# An antibody Fv modelled against an mRNA interferase

The target, an mRNA interferase from Gammaproteobacteria: MRRGDIWLARLNPNTGAEIGKVRPVVILLAQRYLDAGSPVVMIAPLTTQFWPGMTALRIAVPQRGRLLKDSFVALEQTRALDRSRFGDTRLAELSADEMQILDRQLMAMFGMVIAPH

The starting Fv, numbered sequentially along each chain: VH: DVQLQESGPSLVKPSQTLSLTCSVTGDSITENGYSWIRKFPGNRLEYMGYVYNKGRSYYNPSLKSRISITRDTSKNQYYLDLNSVTTEDTATYYCANVLMIYWGQGTLVTVSA VL: DIVLTQSPATLSVTPGNSVSLSCRASQSVGNLVHWYQQKSHESPRLLIKYSTKLASGIPSRFRGRGRGTRFRLSINSVETEDFGMYFCQQLYGSSVTFGGGTKLEIK

In silico complex, binder last:
Amino acid sequence: MRRGDIWLARLNPNTGAEIGKVRPVVILLAQRYLDAGSPVVMIAPLTTQFWPGMTALRIAVPQRGRLLKDSFVALEQTRALDRSRFGDTRLAELSADEMQILDRQLMAMFGMVIAPH
Amino acid sequence: DVQLQESGPSLVKPSQTLSLTCSVTGDSITENGYSWIRKFPGNRLEYMGYVYNKGRSYYNPSLKSRISITRDTSKNQYYLDLNSVTTEDTATYYCANVLMIYWGQGTLVTVSA
Amino acid sequence: DIVLTQSPATLSVTPGNSVSLSCRASQSVGNLVHWYQQKSHESPRLLIKYSTKLASGIPSRFRGRGRGTRFRLSINSVETEDFGMYFCQQLYGSSVTFGGGTKLEIK
Repeated sequence: MRRGDIWLARLNPNTGAEIGKVRPVVILLAQRYLDAGSPVVMIAPLTTQFWPGMTALRIAVPQRGRLLKDSFVALEQTRALDRSRFGDTRLAELSADEMQILDRQLMAMFGMVIAPH
Repeated sequence: DVQLQESGPSLVKPSQTLSLTCSVTGDSITENGYSWIRKFPGNRLEYMGYVYNKGRSYYNPSLKSRISITRDTSKNQYYLDLNSVTTEDTATYYCANVLMIYWGQGTLVTVSA
Repeated sequence: DIVLTQSPATLSVTPGNSVSLSCRASQSVGNLVHWYQQKSHESPRLLIKYSTKLASGIPSRFRGRGRGTRFRLSINSVETEDFGMYFCQQLYGSSVTFGGGTKLEIK
């Protein structure tokens, strides 16, 4: 399991606007913690739903590998999952360019972007 | 196999409301968003706005309060209403899904006296 | 609004040669860029979605690349059917915008 991989994971139970069911997720936890065997993995789910007003919270991930549909990373749905929630098979991975976009938008979502002076 | 078809008048007088219909087949508009785009003489494309499921919508600020995009899910149709038109609103009007992968054939609407 | 600036405005090419069309955004749009071809009296035809993904039924001589603010559409070995208008379009902002277009014409 590597940061930027896409795996299937069980997201239930969920409540309200939370994404549930079994869905592709992108691994966000830093590699050093993954390698150390962290029992909890930070992820963001993928969705096929998109509208322009959500674009700062969406990264397009066109179909690739075992990811059979054009999808979007839903950054606002970032959460921690126990390792037991993951399936056995990696579906795909984000490219370096896609991860760079994701990292910038994830930092902005958490308010970590430093305003220029 | 998503298909979109624009319909409505080809001629509208200044100060009137331009009203168009987009009929969608092969997809349910309750599950997906749809938009209106227009192409002016001179090949400039302008995004007009969208309506999406559960009442989400957006209108281009350049059109402000003149535009309304509505839907009838029982007929699987979208509607464009553009109020107080002028000759500057003469364009070919297209409906498309919100991702703009599928487009209608387009309909030319001329605004003149 | 996010402004998309396409260059050149017109590109003359002999069939068989390769070309590259530019689209620049006034701010980062991630990879949320589509490319369209439009011939006279036709609807826009989607060529490239999400900056790099070839649309269904589009010949592999078309290739897209770029992210953030700089995007390019390449056509290897231009064919006579490729002449027409080309538009880039961003879906990042709520106010979706199009570039002004590049006209590809025979030299």

The site comprises a target loop running from Thr48 to Gly53, the adjoining Thr55 and Ala56, a patch around Ala60, Pro62, Asp70 and Phe72, and a helix bearing Asp97, Gln100, Ile101 and Gln105. Binder residues are marked VH or VL, and unmarked residues belong to the target. All structures and outcomes here come from prediction, and none has been measured in a laboratory.

## The third CDRs and their neighbours

The first step puts phenylalanine in place of both VL Leu91 and VL Gly93, and the modelled interaction gets much weaker. The leucine lies against Phe50, while the glycine only grazes Pro52 and Thr55. The variant has no reliable pose, so crowding by the new rings is only a conjecture. The starting Fv remains the working design.

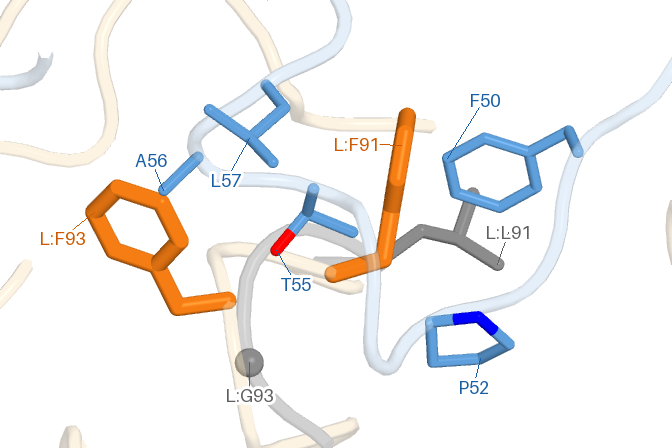
Phenylalanines at VL 91 and 93, laid onto the earlier pose near Phe50, Pro52 and Thr55, with old side chains gray, new ones orange and target residues blue. Each close-up shows one of several predicted models, with close polar atoms joined by dashes; a bond that most other predictions lack is treated as absent in the text.

With isoleucine in place of VH Val98 and asparagine in place of VL Gly30, the Fv is predicted to bind far better. Isoleucine keeps the contact with Pro52. Where glycine hardly reached Ile101, asparagine rests against it and hydrogen-bonds to Gln105, a natural pairing of amides. VH Tyr52 moves from Trp51 to Pro52, and VH Tyr50 and VH Arg56 also leave Trp51. Both mutations enter the working design.

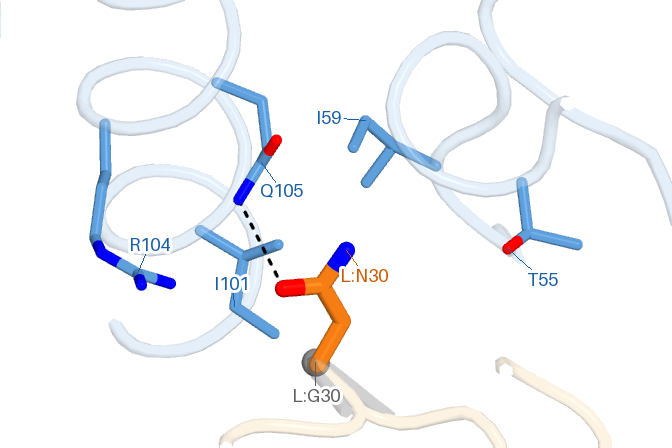
Asparagine in place of VL Gly30, beside Ile101 and Gln105.

Serine in place of VL Lys53 is expected to enhance affinity and is also kept. Both residues touch Pro62, but serine lacks the lysine's hydrogen bond to the Gln63 backbone, so the contacts do not explain the gain.

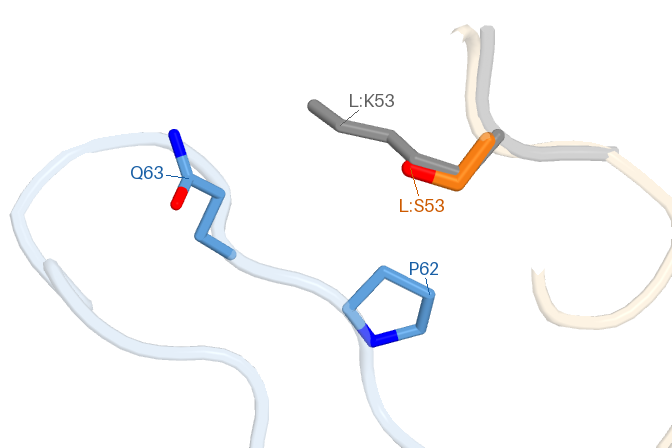
Serine in place of VL Lys53, with Pro62 and Gln63.

The next step places serine at VL Tyr50 and isoleucine at VL Leu91, and predicted binding falls sharply. The tyrosine covers Ala60, Pro62 and Phe72, whereas the leucine now only skims Phe50 and Thr55. Losing the ring is a plausible cause, but no dependable pose emerges and the mutations cannot be separated.

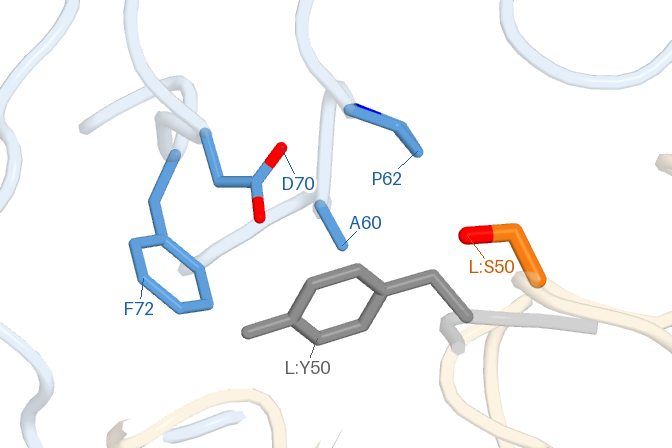
Serine in place of VL Tyr50, with Ala60, Pro62, Asp70 and Phe72.

Restoring valine in place of VH Ile98 makes the modelled interaction much weaker. In the working design, isoleucine now reaches both Phe50 and Pro52, while valine reaches only the proline. VH Tyr52 returns to Trp51, giving up a hydrogen bond to the Phe50 backbone, and VL Asn30 loses its bond to Gln105. Isoleucine's extra carbon appears to help seat the whole Fv.

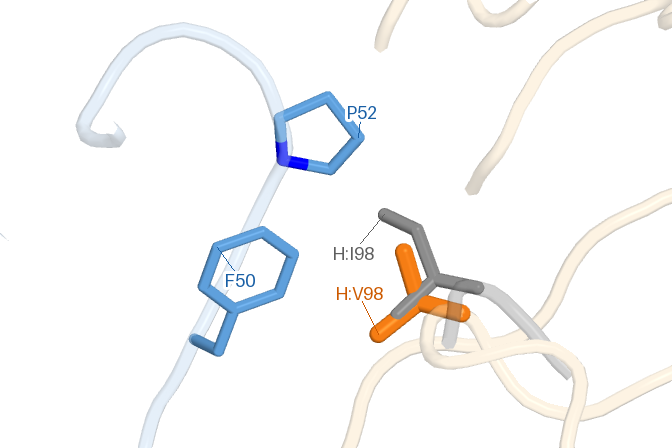
Valine in place of VH Ile98, next to Phe50 and Pro52.

## Around Thr55 and the flanking surfaces

Tryptophan in place of VL Tyr92 is expected to reduce affinity. It still meets Thr55 and Ala56, but the hydrogen bond from the binder's backbone to Thr55 disappears. The larger ring may displace the main chain.

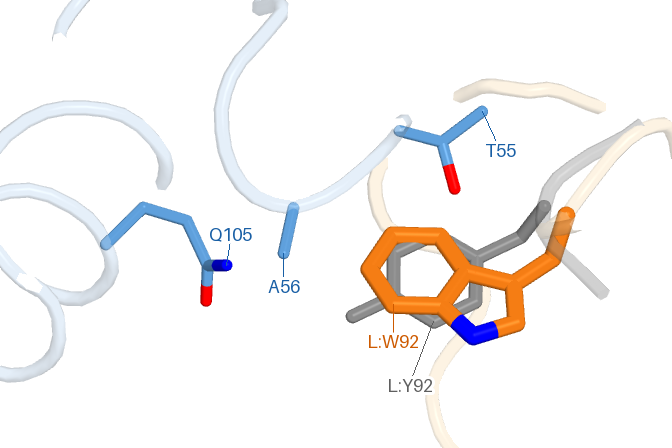
Tryptophan in place of VL Tyr92, near Thr55, Ala56 and Gln105.

When valine replaces VL Leu32 and glutamine replaces VL Leu91, the design is predicted to bind far worse. The shorter valine leaves Thr55 and scarcely reaches Ala60. Glutamine lies against Phe50 and bonds to Thr55 through its backbone, while VL Asn30 turns from Gln105 to the Thr55 backbone. The new hydrogen bonds apparently fail to offset the lost contacts.

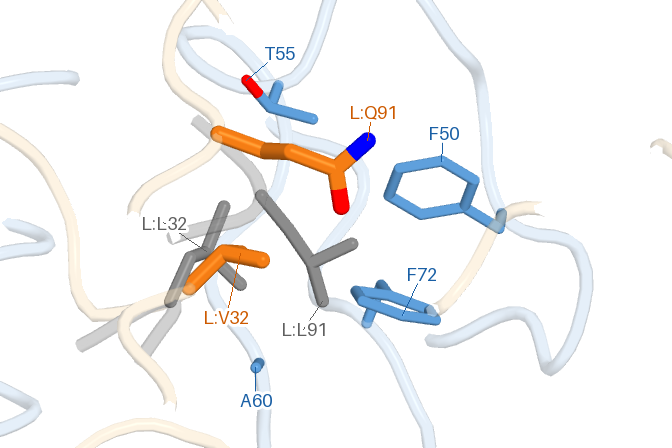
Valine at VL 32 and glutamine at VL 91, among Phe50, Thr55, Ala60 and Phe72.

Phenylalanine in place of VH Tyr52, with tryptophan in place of VL Tyr50, greatly weakens the modelled interaction. The phenylalanine touches Trp51 and Pro52 but makes no hydrogen bond to the Phe50 backbone. Tryptophan covers the same residues as the tyrosine did, yet VL Asn30 loses its bond to Gln105. Either mutation could be responsible.

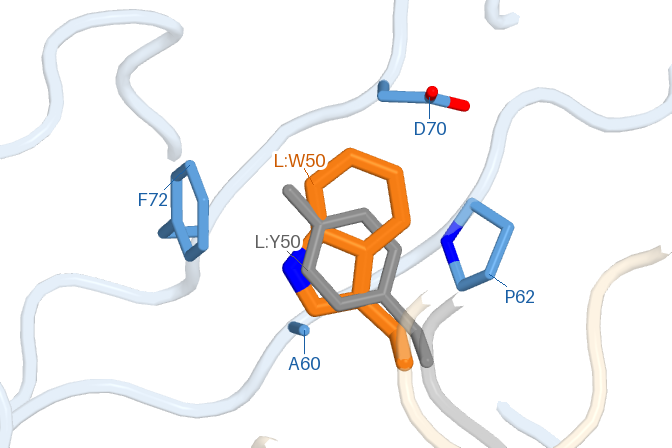
Tryptophan in place of VL Tyr50, with Ala60, Pro62, Asp70 and Phe72.

Putting isoleucine in place of VL Asn30 and leucine in place of VL Asn31 is expected to reduce affinity greatly. Both stay against Ile101, but neither side chain can form the asparagines' hydrogen bonds, to Gln105 and the Ala60 backbone respectively. VL Tyr92 also loses its bond to Thr55. Nonpolar contact alone seems insufficient here.

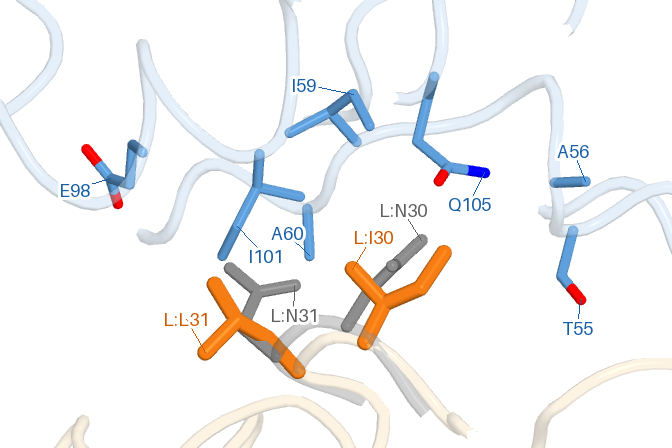
Isoleucine at VL 30 and leucine at VL 31, near Ala60, Ile101 and Gln105.

The Fv is predicted to bind much worse with phenylalanine in place of VL Ser53 and leucine in place of VL Tyr92. The ring reaches no partner beyond Pro62, and leucine keeps Ala56 but loses Thr55, including the backbone bond. VH Ile98 also withdraws from Phe50, suggesting a broader shift of the pose.

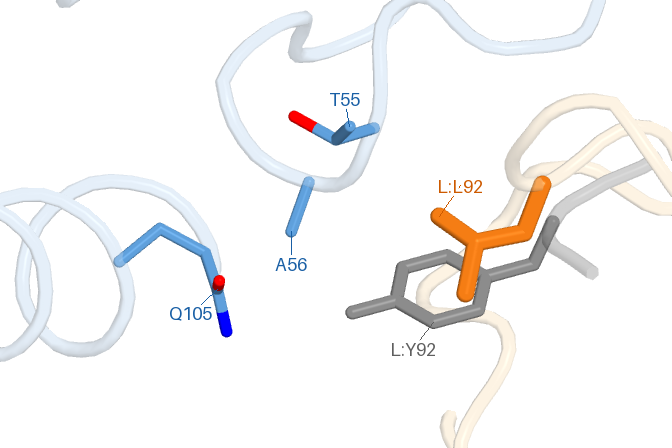
Leucine in place of VL Tyr92, near Thr55, Ala56 and Gln105.

## The Phe50 loop and the Pro62 patch

Serine in place of VH Arg56, together with threonine in place of VH Ile98, makes the modelled interaction far weaker. Neither residue at VH 56 holds a steady contact. Threonine, smaller and more polar than isoleucine, retains Phe50 but loses Pro52, and the bonds from VH Tyr52 and VL Asn31 to the target backbone vanish. VH 98 is therefore the likelier cause.

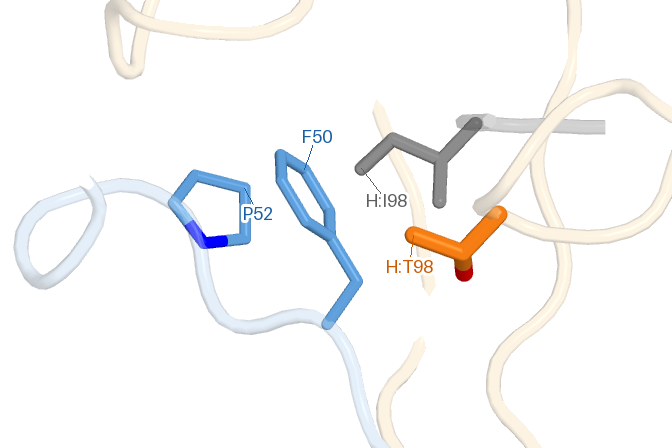
Threonine in place of VH Ile98, next to Phe50 and Pro52.

With lysine in place of VH Leu99 and phenylalanine in place of VL Val96, predicted binding improves. Lysine preserves the leucine's contact with Phe50, and its long, amine-tipped side chain suits the added hydrogen bond to the Thr48 backbone. Phenylalanine reaches Phe50, where valine had no lasting partner. Either may contribute, and both join the working design.

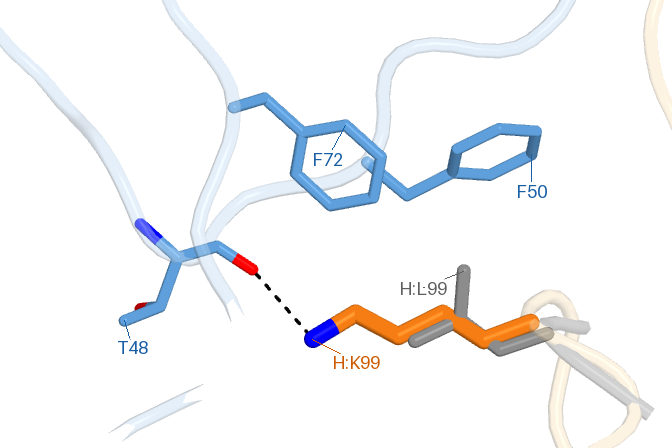
Lysine in place of VH Leu99, with Thr48, Phe50 and Phe72.

Isoleucine in place of VH Tyr52 and valine in place of VL Tyr50 are expected to reduce affinity substantially. Isoleucine loses both Pro52 and the bond to the Phe50 backbone. Valine keeps Ala60 and Pro62 but falls short of Asp70 and Phe72, which the tyrosine now also spans.

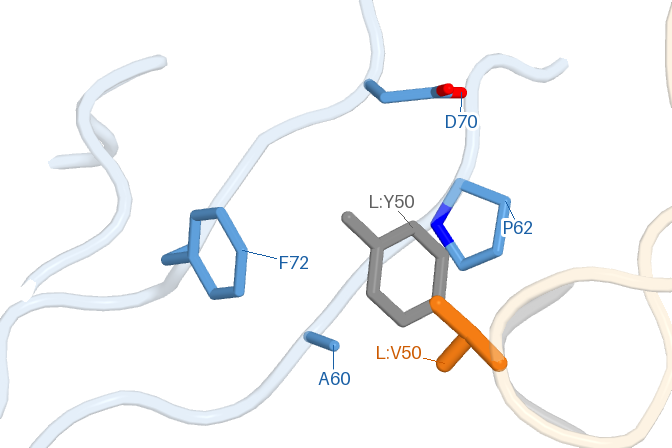
Valine in place of VL Tyr50, with Ala60, Pro62, Asp70 and Phe72.

The modelled interaction gets weaker with valine in place of VH Lys99 and leucine in place of VL Tyr50. Valine still touches Phe50 but forfeits the bond to Thr48, and leucine retains the tyrosine's partners except Phe72. Either loss could account for the decline.

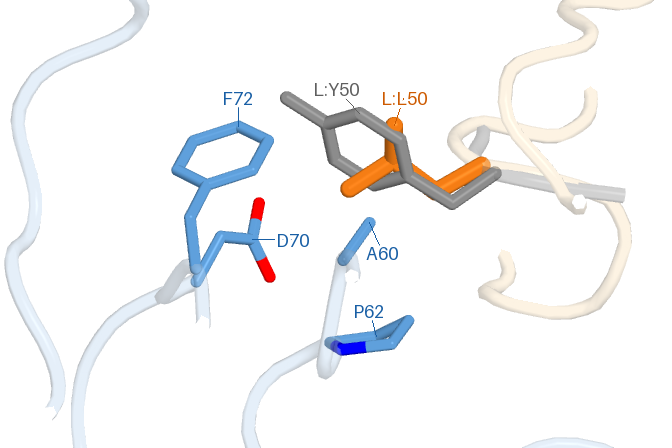
Leucine in place of VL Tyr50, with Ala60, Pro62, Asp70 and Phe72.

## Contacts with the backbone at Ala60 and Phe50

A step with threonine in place of VL Asn31 is predicted to bind worse. Asparagine bonds to the Ala60 backbone and leans on Ile101, whereas threonine only brushes them. Its hydroxyl probably sits too close to the main chain to substitute for the amide.

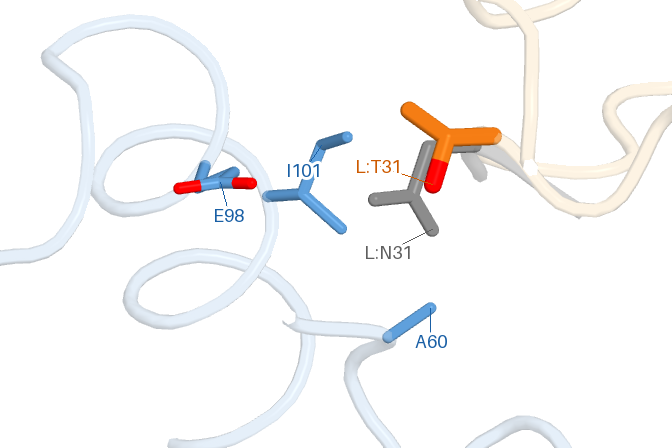
Threonine in place of VL Asn31, near Ala60, Glu98 and Ile101.

Combining that threonine with phenylalanine in place of VL Tyr50 also lowers expected affinity relative to the working design. The Ala60 bond is again absent, while phenylalanine keeps all the tyrosine's partners. Threonine alone gives a similar decline, so the tyrosine's hydroxyl may matter little.

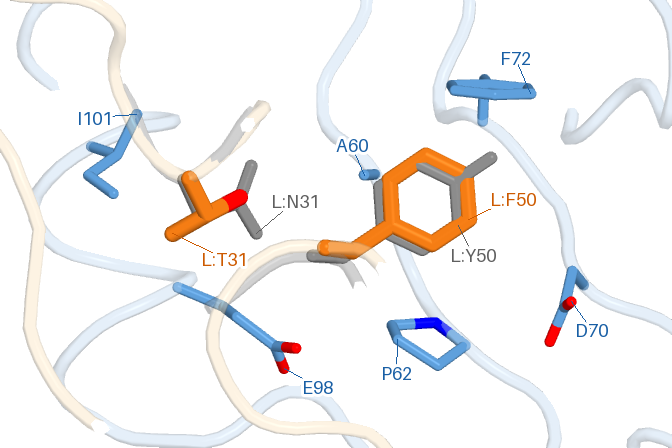
Phenylalanine at VL 50 and threonine at VL 31, with Ala60, Pro62, Phe72 and Ile101.

Glutamate in place of VH Tyr52 leaves predicted binding essentially unchanged, and the tyrosine stays. Glutamate holds neither Pro52 nor the bond to the Phe50 backbone, so these contacts seem dispensable. The earlier losses involving VH 52 may thus owe more to the accompanying mutations at VL 50.

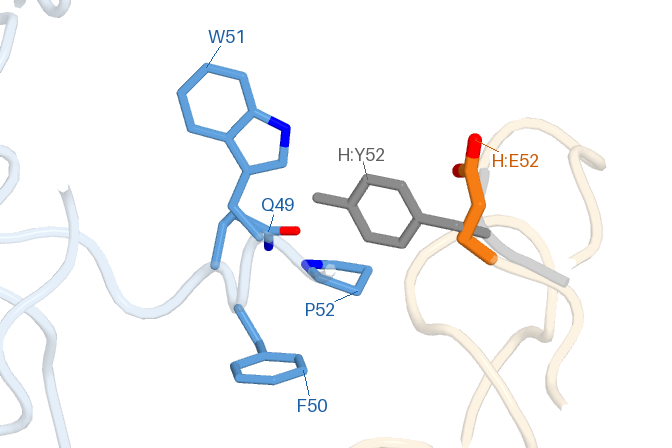
Glutamate in place of VH Tyr52, beside Phe50, Trp51 and Pro52.

With leucine in place of VH Ile98 and serine in place of VL Asn31, the modelled interaction gets weaker. Leucine maintains contact with Phe50 and Pro52, but the short serine loses the Ala60 bond and is barely within reach of Ile101. The resemblance to threonine points to VL 31, although a cost from leucine cannot be excluded.

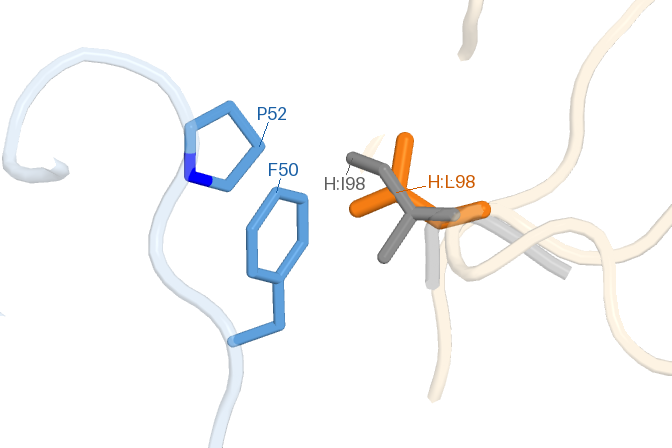
Leucine in place of VH Ile98, next to Phe50 and Pro52.

## The whole complex

The best design overall: VH: DVQLQESGPSLVKPSQTLSLTCSVTGDSITENGYSWIRKFPGNRLEYMGYVYNKGRSYYNPSLKSRISITRDTSKNQYYLDLNSVTTEDTATYYCANIKMIYWGQGTLVTVSA VL: DIVLTQSPATLSVTPGNSVSLSCRASQSVNNLVHWYQQKSHESPRLLIKYSTSLASGIPSRFRGRGRGTRFRLSINSVETEDFGMYFCQQLYGSSFTFGGGTKLEIK

It carries VH Ile98, VH Lys99, VL Asn30, VL Ser53 and VL Phe96. Its interface is modelled with confidence, and it is predicted to bind far better than the starting Fv.

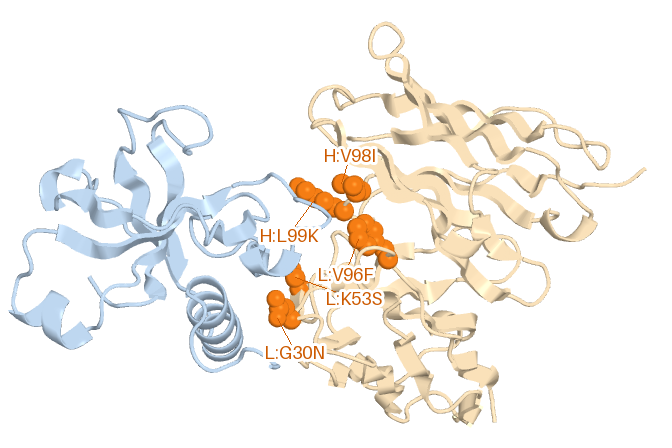
The final complex, with the target pale blue, the binder pale orange and side chains that differ from the start as orange spheres.

## What the target asks of a binder

The predictions favor nonpolar contact around Phe50 and Pro52. VH 98 needs a side chain that spans both, as isoleucine does. Lysine at VH 99 and phenylalanine at VL 96 are favored as a pair, enclosing Phe50 and adding a bond to Thr48.

On VL, they favor asparagines at positions 30 and 31 for Gln105 and the Ala60 backbone, tyrosine at 92 against Thr55, and serine at 53. VL 50 appears to need a tyrosine-sized ring over Ala60, Pro62 and Phe72, though it is never mutated alone. The framework salt bridges, VL Lys49 to Asp70 and VL Arg67 to Asp97, persist but are untested.

The models disfavor shortening VH 98, replacing the VL asparagines with short or nonpolar side chains, and enlarging VL 92. Every variant altering VL Leu91 is also predicted to bind much worse, always alongside another mutation. VH 52, despite its contacts, appears to leave room for change.